Reworking a nanobody against a TusA-family sulfurtransferase

The target is a sulfurtransferase TusA family protein from Wenzhouxiangella, possibly one domain of a longer chain. The binder is a nanobody of 113 residues, numbered sequentially along the chain. The structures were modelled, and whether each change helped or hurt binding was likewise estimated by computation, never checked at the bench.

Target sequence: MKTPPGSPANTDPEFDRQLDVRGQDCPVPALQARRCLDAMTAGQVLEVLATDPLAELDLQILCERLGHELLAARERAGELAIRIRVSGSRRAGAG

Starting nanobody: DVQLQASGGGSVQAGGSLRLSCVASQNLDFFAVMGWYRQVPGSQRERVALIGSRGSLNAGSVEGRFTISRDNAKNSIYLQMNNLKPEDSAVYYCRAYRGREYWGQGTQVTVSS

Co-folded model of the target and the binder:
């Protein structure tokens, strides 16, 4: 479901798909995020909800490897909301 | 825009210690993940340590010897490097990420046997 157009002054990133892996430990959050990202179209944003404090770092490593963009990671009431934008290409060459 | 300034490198004998600092021009809460990377001439940059909002990870090669930390009041991250070895010699870069990656200019660490 798309975000309504014409939301001026809204600076928060929107997302196209949400993955809820709260209560799950490494490596589950990164493995499930990878499956979601592989099925998504370039430019789309996945929001990952996680409670494992290492999930953010695992997702950064995943994004480096797969060429996706880690947009934001926010903490709310002990939970992490992590947003990833799907890239249309793998990382070209060594980064 | 975003600027990162790394410092604290230098020359030290094997077994010694150094502390690297990286000062950001923005609040650290602006970034999703920060970290330290290193590069020896002719090789790709190697991830050394990452720090996020709630945790940190070290590369296996530096486990137990290096500690990454952050000080939000000083807009800084640090890398405490203990029990340094000649193979730790490299240029160390701090990195911050939000939507894209930002790199510091690097600081040279040289460990002599």
């Amino acid at each position: 479901m798309k975000t309504p157009p014409g939301s001026p002054a809204n600076t928060d990133p929107e997302f196209d798909r949400q993955l809820d892996v709260r209560g799950q430990d490494c490596p589950v959050p990164a493995l499930q995020a990878r499956r979601c990202l592989d099925a998504m179209t370039a430019g789309q944003v996945l929001e990952v909800l996680a409670t494992d404090p290492l999930a953010e770092l695992d997702l950064q490593i995943l994004c480096e490897r797969l060429g996706h963009e880690l947009l934001a990671a926010r903490e709310r009431a002990g939970e992490l909301a992590i947003r990833i934008r799907v890239s249309g290409s793998r990382r070209a060459g060594a980064g | 825009d975003v600027q990162l300034q790394a410092s604290g490198g230098g020359s030290v004998q094997a077994g010694g210690s150094l502390r690297l600092s990286c000062v950001a021009s923005q609040n650290l809460d602006f970034f999703a993940v920060m970290g330290w990377y290193r590069q020896v001439p002719g090789s790709q940059r190697e991830r050394v340590a990452l720090i996020g909002s709630r945790g940190s990870l070290n590369a296996g090669s530096v486990e137990g010897r290096f500690t990454i930390s952050r000080d939000n009041a000083k807009n800084s991250i640090y890398l405490q490097m203990n029990n340094l070895k000649p193979e730790d010699s490299a240029v160390y870069y701090c990195r911050a990420y939000r939507g894209r990656e930002y790199w510091g200019q690097g600081t040279q660490v040289t460990v002599s046997s």

In the starting model, the nanobody sat across a target helix (P53 to E64) and the neighboring strands (E69 to E75, and L80). From CDR1, V33 lay against E56, L57 and Q60 of the target. From CDR2, L50 met I61, L57 met target L54 and L57, S53 hydrogen-bonded to E56 through both backbone and side chain, and R54 formed a salt bridge with E75 while its side chain hydrogen-bonded to the G78 backbone. Framework R47 and CDR3 R95 each paired with E64, which also accepted company from framework Y37. In CDR3, Y97 covered E69 and L70, and G99 shared a backbone-to-backbone hydrogen bond with L70. This was the first reference.

1. Carrying V33H/G99V, the binder was probably weaker than the reference, which stayed in place. V33 had rested on E56, L57 and Q60, and G99 had held the L70 backbone. The model gave no trustworthy placement for either new side chain. Histidine is larger and more polar than valine, so it may have suited the space beside L57 poorly, though G99V could equally be responsible.

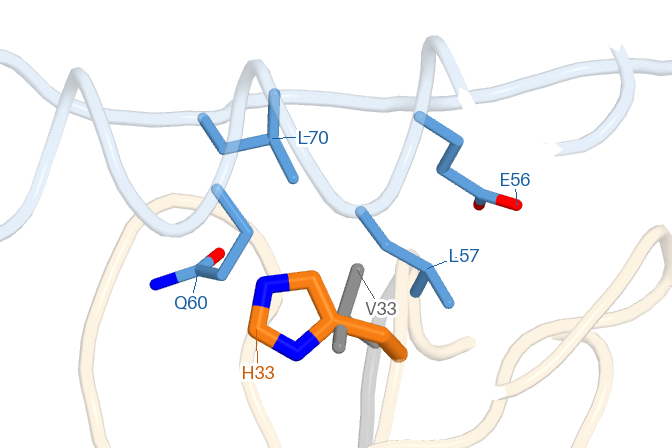
V33H near target residues E56, L57, Q60 and L70, with the old side chain in gray, the new one in orange and the target in blue, laid onto the earlier pose. These views use one predicted model apiece and draw its polar contacts as dashes; only those that persist from model to model count as bonds in the text.

2. Variant V33I/S53F was predicted to be affinity-lowering, and neither replacement was kept. S53 had hydrogen-bonded to E56 on the target helix. Neither new residue could be placed with confidence, but phenylalanine has no hydroxyl with which to replace serine's side-chain bond, a likely part of the loss. The effect of the extra carbon at position 33 cannot be separated from it.

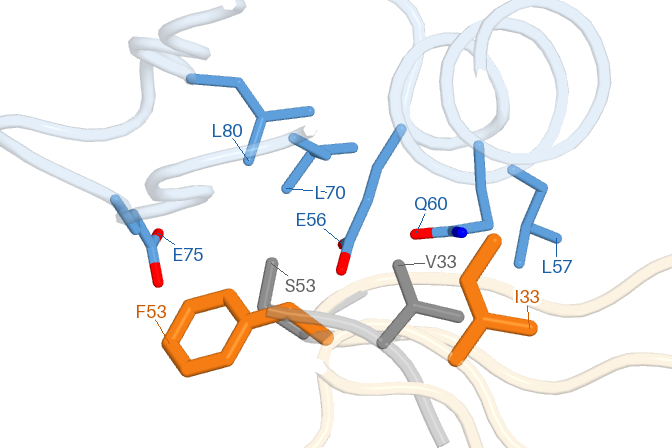
V33I and S53F, with target residues E56, L57, Q60, L70, E75 and L80.

3. The predicted affinity conferred by V33G/G55T exceeded that of the reference, and both replacements were carried forward. G33 kept only light contact with Q60 and L70, whereas T55, in CDR2, now covered P53, L54 and L57, where G55 had only grazed P53 and L57. That new contact may have outweighed the losses elsewhere: R54 gave up P53 and its bond to the G78 backbone, and Y97 its bond to the L70 backbone.

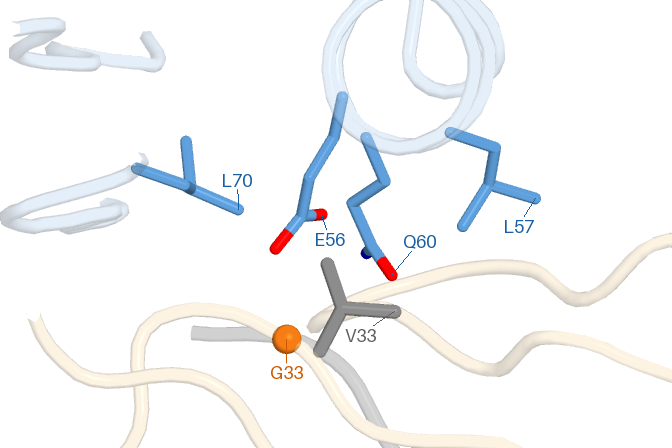
V33G, with target residues E56, L57, Q60 and L70.

4. Carrying L57Y/R95Y, the binder was probably far weaker than the reference, which was retained. Binder L57 had made slight contact with L57 and I61 of the target, while R95 had formed a salt bridge with E64. The tyrosines could not be positioned reliably. Tyrosine is uncharged and cannot replace that salt bridge, a plausible contributor, although L57Y was changed at the same time.

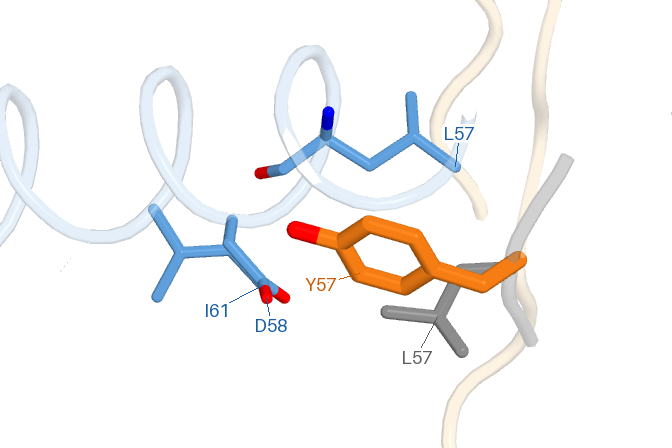
L57Y laid onto the earlier pose, with target residues L57, D58 and I61.

5. Variant R54K/T55S was predicted to be affinity-lowering, and the reference was unchanged. K54 still lay against E75 but no longer showed the salt bridge that R54 had made. S55 gained a side-chain hydrogen bond to the P53 backbone yet lost L54 and L57. Serine lacks threonine's methyl group, which may explain the reduced nonpolar contact. A new bond from the D29 backbone to R74 did not compensate.

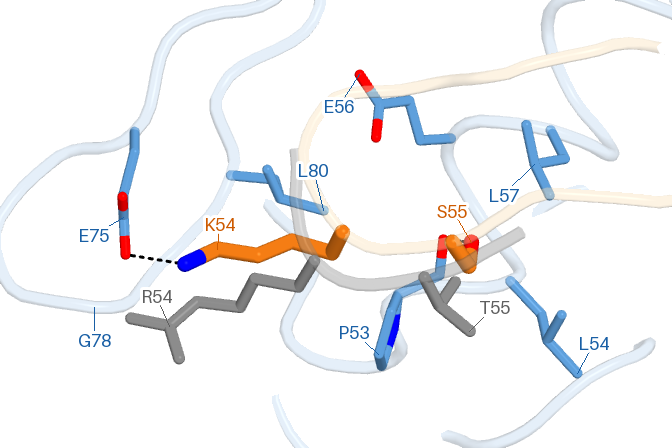
R54K and T55S, with target residues P53, L54, E56, L57, E75, G78 and L80.

6. The predicted affinity conferred by A32H/G52H trailed that of the reference by a wide margin, so both positions reverted. A32, in CDR1, had sat against L70 and A72 on a target strand, and G52, in CDR2, had brushed E56, L57 and Q60. No dependable position emerged for either histidine. Both are much bulkier than the residues they replaced, and crowding is a reasonable inference.

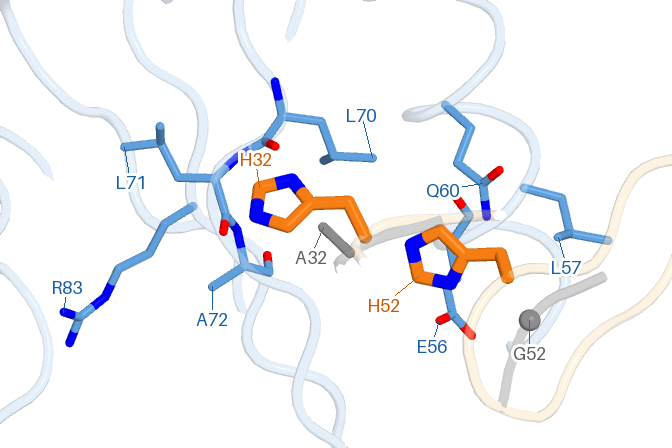
A32H and G52H laid onto the earlier pose, with target residues E56, L57, Q60, L70, L71, A72 and R83.

7. Carrying I51Y/Y97D, the binder was probably far weaker than the reference, and neither replacement was adopted. I51 had touched L57 and Q60 lightly, and Y97 had done the same with E64 and L70. The new contacts could not be read from the model. Aspartate would bring negative charge close to E64, a likely penalty, but the contribution of I51Y remains unknown.

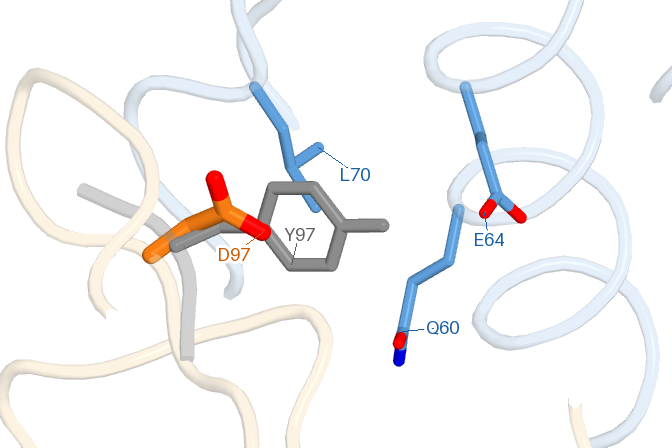
Y97D laid onto the earlier pose, with target residues Q60, E64 and L70.

8. Variant I51L/T55V was predicted to be affinity-enhancing, and it became the reference. L51 kept the same light contact with L57 and Q60. V55 held P53 and L57 but let go of L54, and R95 no longer rested against E64. Contact counts therefore do not account for the gain; swapping threonine's hydroxyl for a methyl beside P53 and L57 may have helped.

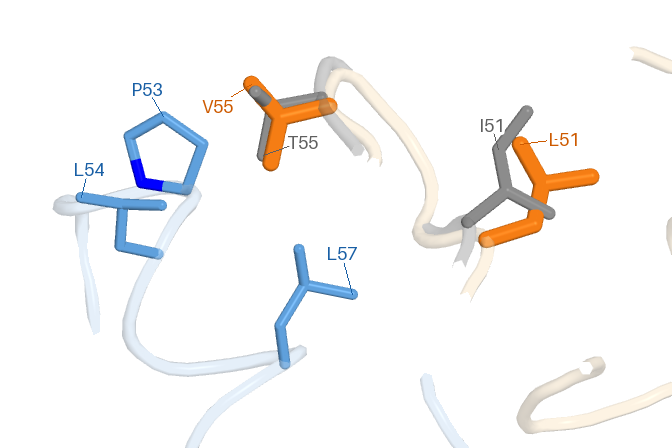
T55V and I51L, with target residues P53, L54 and L57.

9. The predicted affinity conferred by A32L/L57I trailed that of the reference by a wide margin, and the reference stood. A32 had fitted against L70 and A72, and binder L57 had lightly touched target L57 and I61. Neither replacement settled into a believable position. Leucine is much larger than alanine, so limited room at position 32 is one possible reason, with L57I a second suspect.

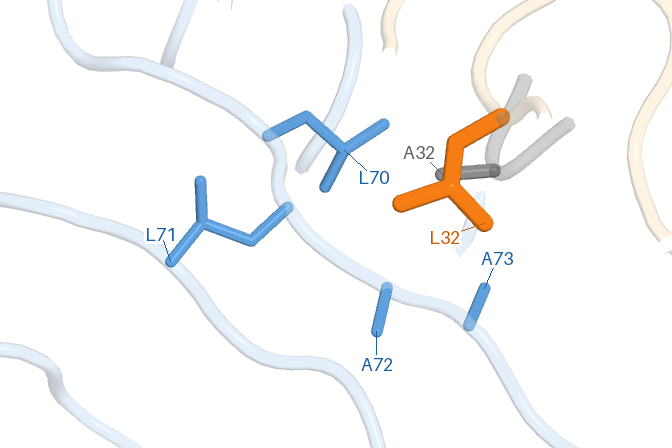
A32L, with target residues L70, L71, A72 and A73.

10. Carrying V55I/Y97L, the binder was probably far stronger than the reference, and both replacements were carried forward. I55 held P53 and L57 and recovered L54, while L97 stayed against L70, as Y97 had. Binder L57 also settled more firmly on target L57. The added nonpolar bulk of isoleucine suits this greasy stretch of helix, though the pair was never split to show which replacement mattered more.

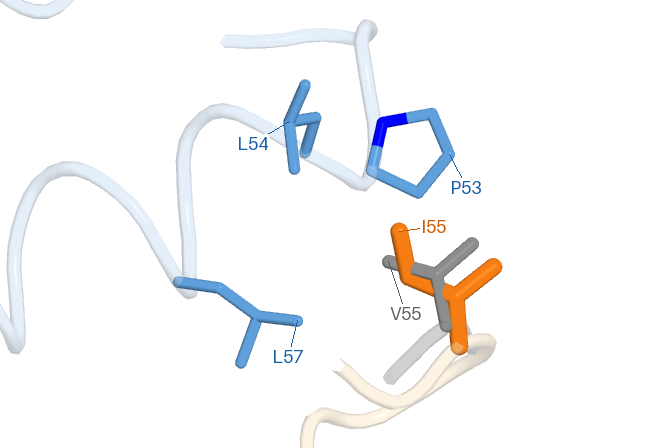
V55I, with target residues P53, L54 and L57.

11. Variant G33P/I55F was predicted to be strongly affinity-lowering, and the reference was kept. G33 had only skimmed Q60 and L70, while I55 had covered P53, L54 and L57. The model was not sure where either new side chain belonged. Phenylalanine is nonpolar like isoleucine but larger, and may have exceeded the available space; proline's rigidity at position 33 is an equally open explanation.

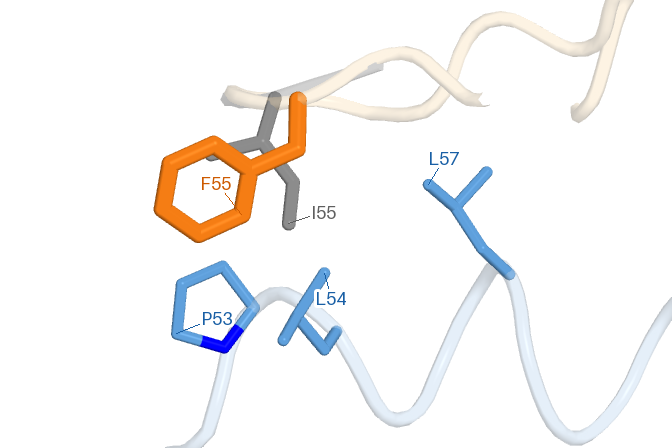
I55F, with target residues P53, L54 and L57.

12. The predicted affinity conferred by M34I/L51I trailed that of the reference by a wide margin, so M34 and L51 remained. Both isoleucines kept only faint contact, I34 with Q60 and I51 with L57. The larger changes were elsewhere: S53 lost its side-chain bond to E56 and its contact with E75, and G99 lost its backbone bond to L70. Those polar losses probably outweighed a new bond from the G33 backbone to Q60 and contact between L50 and Q60.

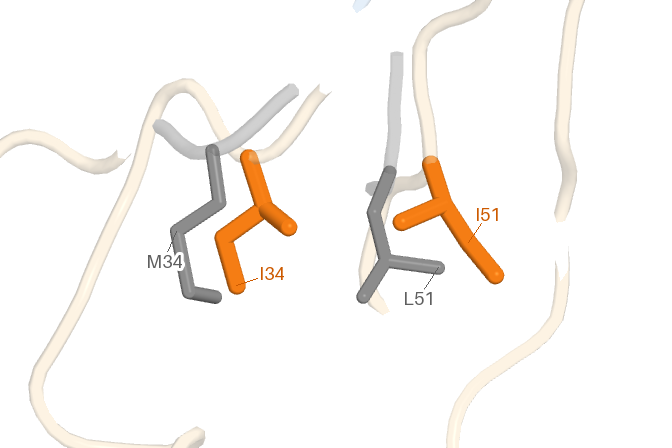
L51I and M34I, with no target residue close enough to be drawn.

13. Carrying S56R/E101N, the binder was probably far weaker than the reference, and neither replacement was retained. In CDR2, R56 grazed L57 just as S56 had. In CDR3, position 101 had no steady target contact before or after. The interface contacts therefore leave this large drop unexplained.

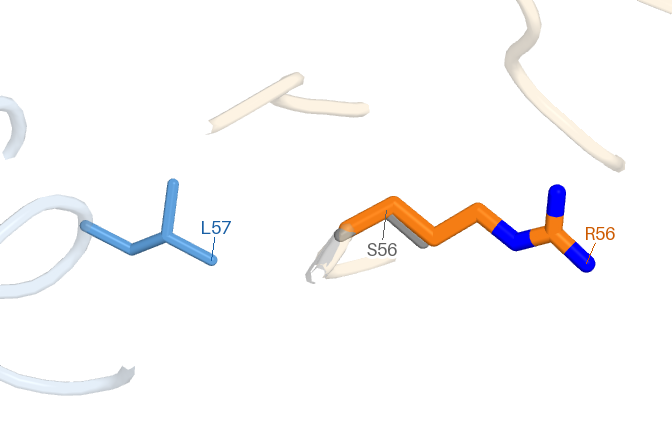
S56R, with target residue L57.

14. Variant S53K/R98E was predicted to be strongly affinity-lowering, and the reference did not change. S53 had bonded to E56 and rested against E75; R98 had lightly touched L70 and L71. Neither new side chain had a secure position. Charge alone does not explain the result, since lysine might have been expected to attract those glutamates. Loss of serine's compact bonding to E56 is a possibility.

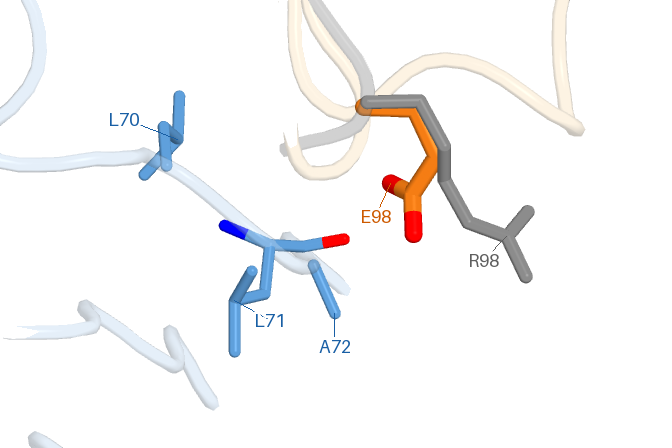
R98E laid onto the earlier pose, with target residues L70, L71 and A72.

15. The predicted affinity conferred by L97F/R98K trailed that of the reference by a wide margin, and L97 and R98 were restored. F97 still lay against L70, and K98 kept its positive charge and a slight touch on L70, losing only L71. So small a change in contacts does not explain so large a drop.

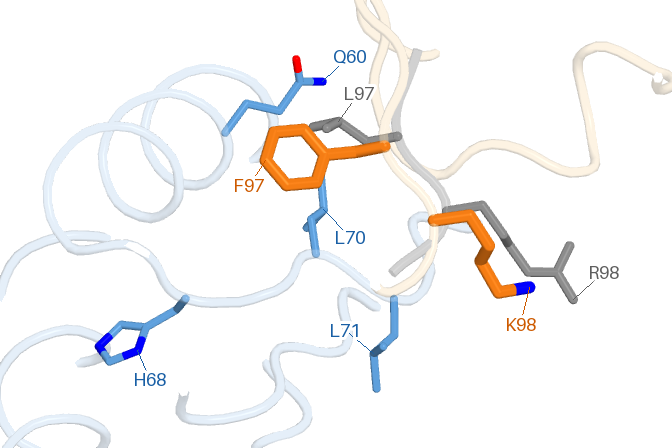
R98K and L97F, with target residues Q60, H68, L70 and L71.

16. Carrying S56Q/R95G, the binder was probably far weaker than the reference, which again stayed. S56 had brushed L57, and R95 by this stage made only light contact with Q60 and E64. Neither replacement could be located with confidence. Glycine removes a positive charge near E64, which may have contributed, but S56Q cannot be excluded.

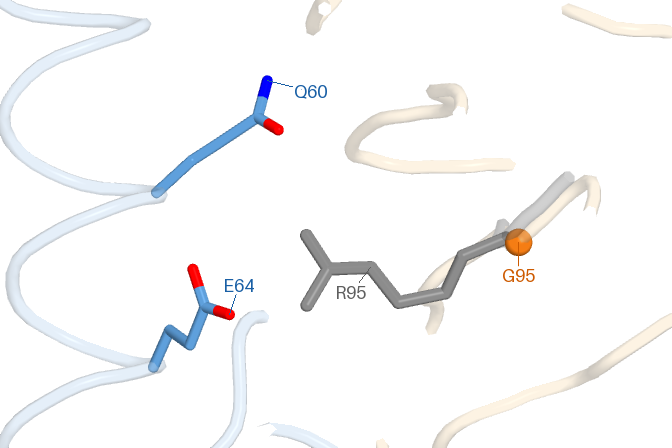
R95G laid onto the earlier pose, with target residues Q60 and E64.

17. Variant G52S/I55L was predicted to be strongly affinity-lowering, and neither replacement was carried forward. G52 had grazed E56 and L57, and I55 had covered P53, L54 and L57. The new contacts could not be resolved. Leucine matches isoleucine in size and polarity, so neither property explains a loss at 55; a shortage of room for any side chain at 52 is possible.

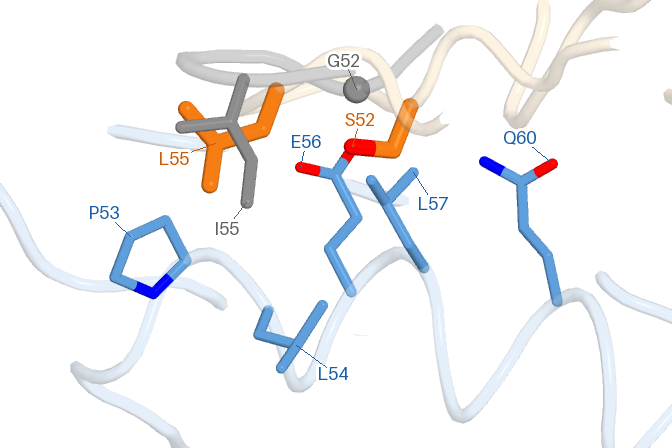
I55L and G52S laid onto the earlier pose, with target residues P53, L54, E56, L57 and Q60.

The overall best was therefore the candidate that introduced V55I/Y97L. Relative to the start it carries V33G, I51L, G55I and Y97L, and it was predicted to bind far more strongly.

Final nanobody: DVQLQASGGGSVQAGGSLRLSCVASQNLDFFAGMGWYRQVPGSQRERVALLGSRISLNAGSVEGRFTISRDNAKNSIYLQMNNLKPEDSAVYYCRALRGREYWGQGTQVTVSS

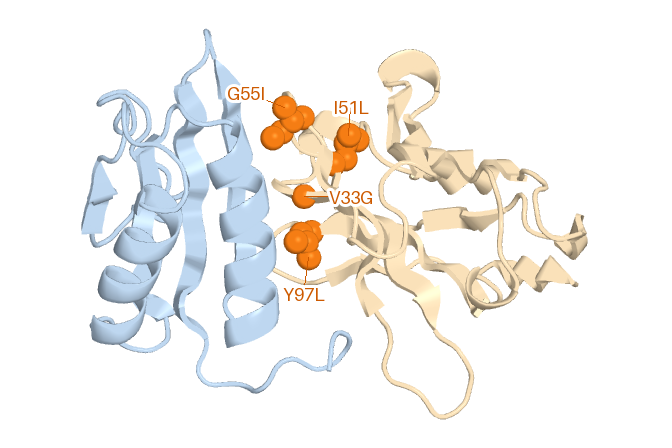
The whole final complex, with the target in pale blue, the binder in pale orange and the side chains that differ from the start as orange spheres.

What this target wants, as far as the predictions go, is a nonpolar CDR2 contact on the helix, framed by polar anchors. Position 55 is the clearest case. The favored series ran from glycine through threonine and valine to isoleucine, facing P53, L54 and L57, while candidates with serine, phenylalanine or leucine there fell back. Each step had a partner, so the trend is suggestive rather than proven. Binder L50 and L57 add nonpolar contact with I61 and L57, and both replacements tried at binder L57 came in losing pairs.

Around that patch, the predictions favor keeping S53 for E56, R54 for E75, and Y37 and R47 for E64. R95 is worth keeping too, since both candidates that removed its charge did far worse, even though its contact had thinned. At position 97, leucine against L70 appeared in the best design, and candidates with aspartate or phenylalanine there lost ground.

The predictions also favor small residues where the binder runs close: alanine at 32, and glycine at 33, 52 and 99. Larger replacements at these sites always appeared in weaker candidates, but always alongside a second change. What to avoid, then, is bulk at those sites, acid near E64, and the loss of the polar bonds to E56. Positions 56, 98 and 101 call for caution: changes there accompanied large predicted losses that the contacts do not explain.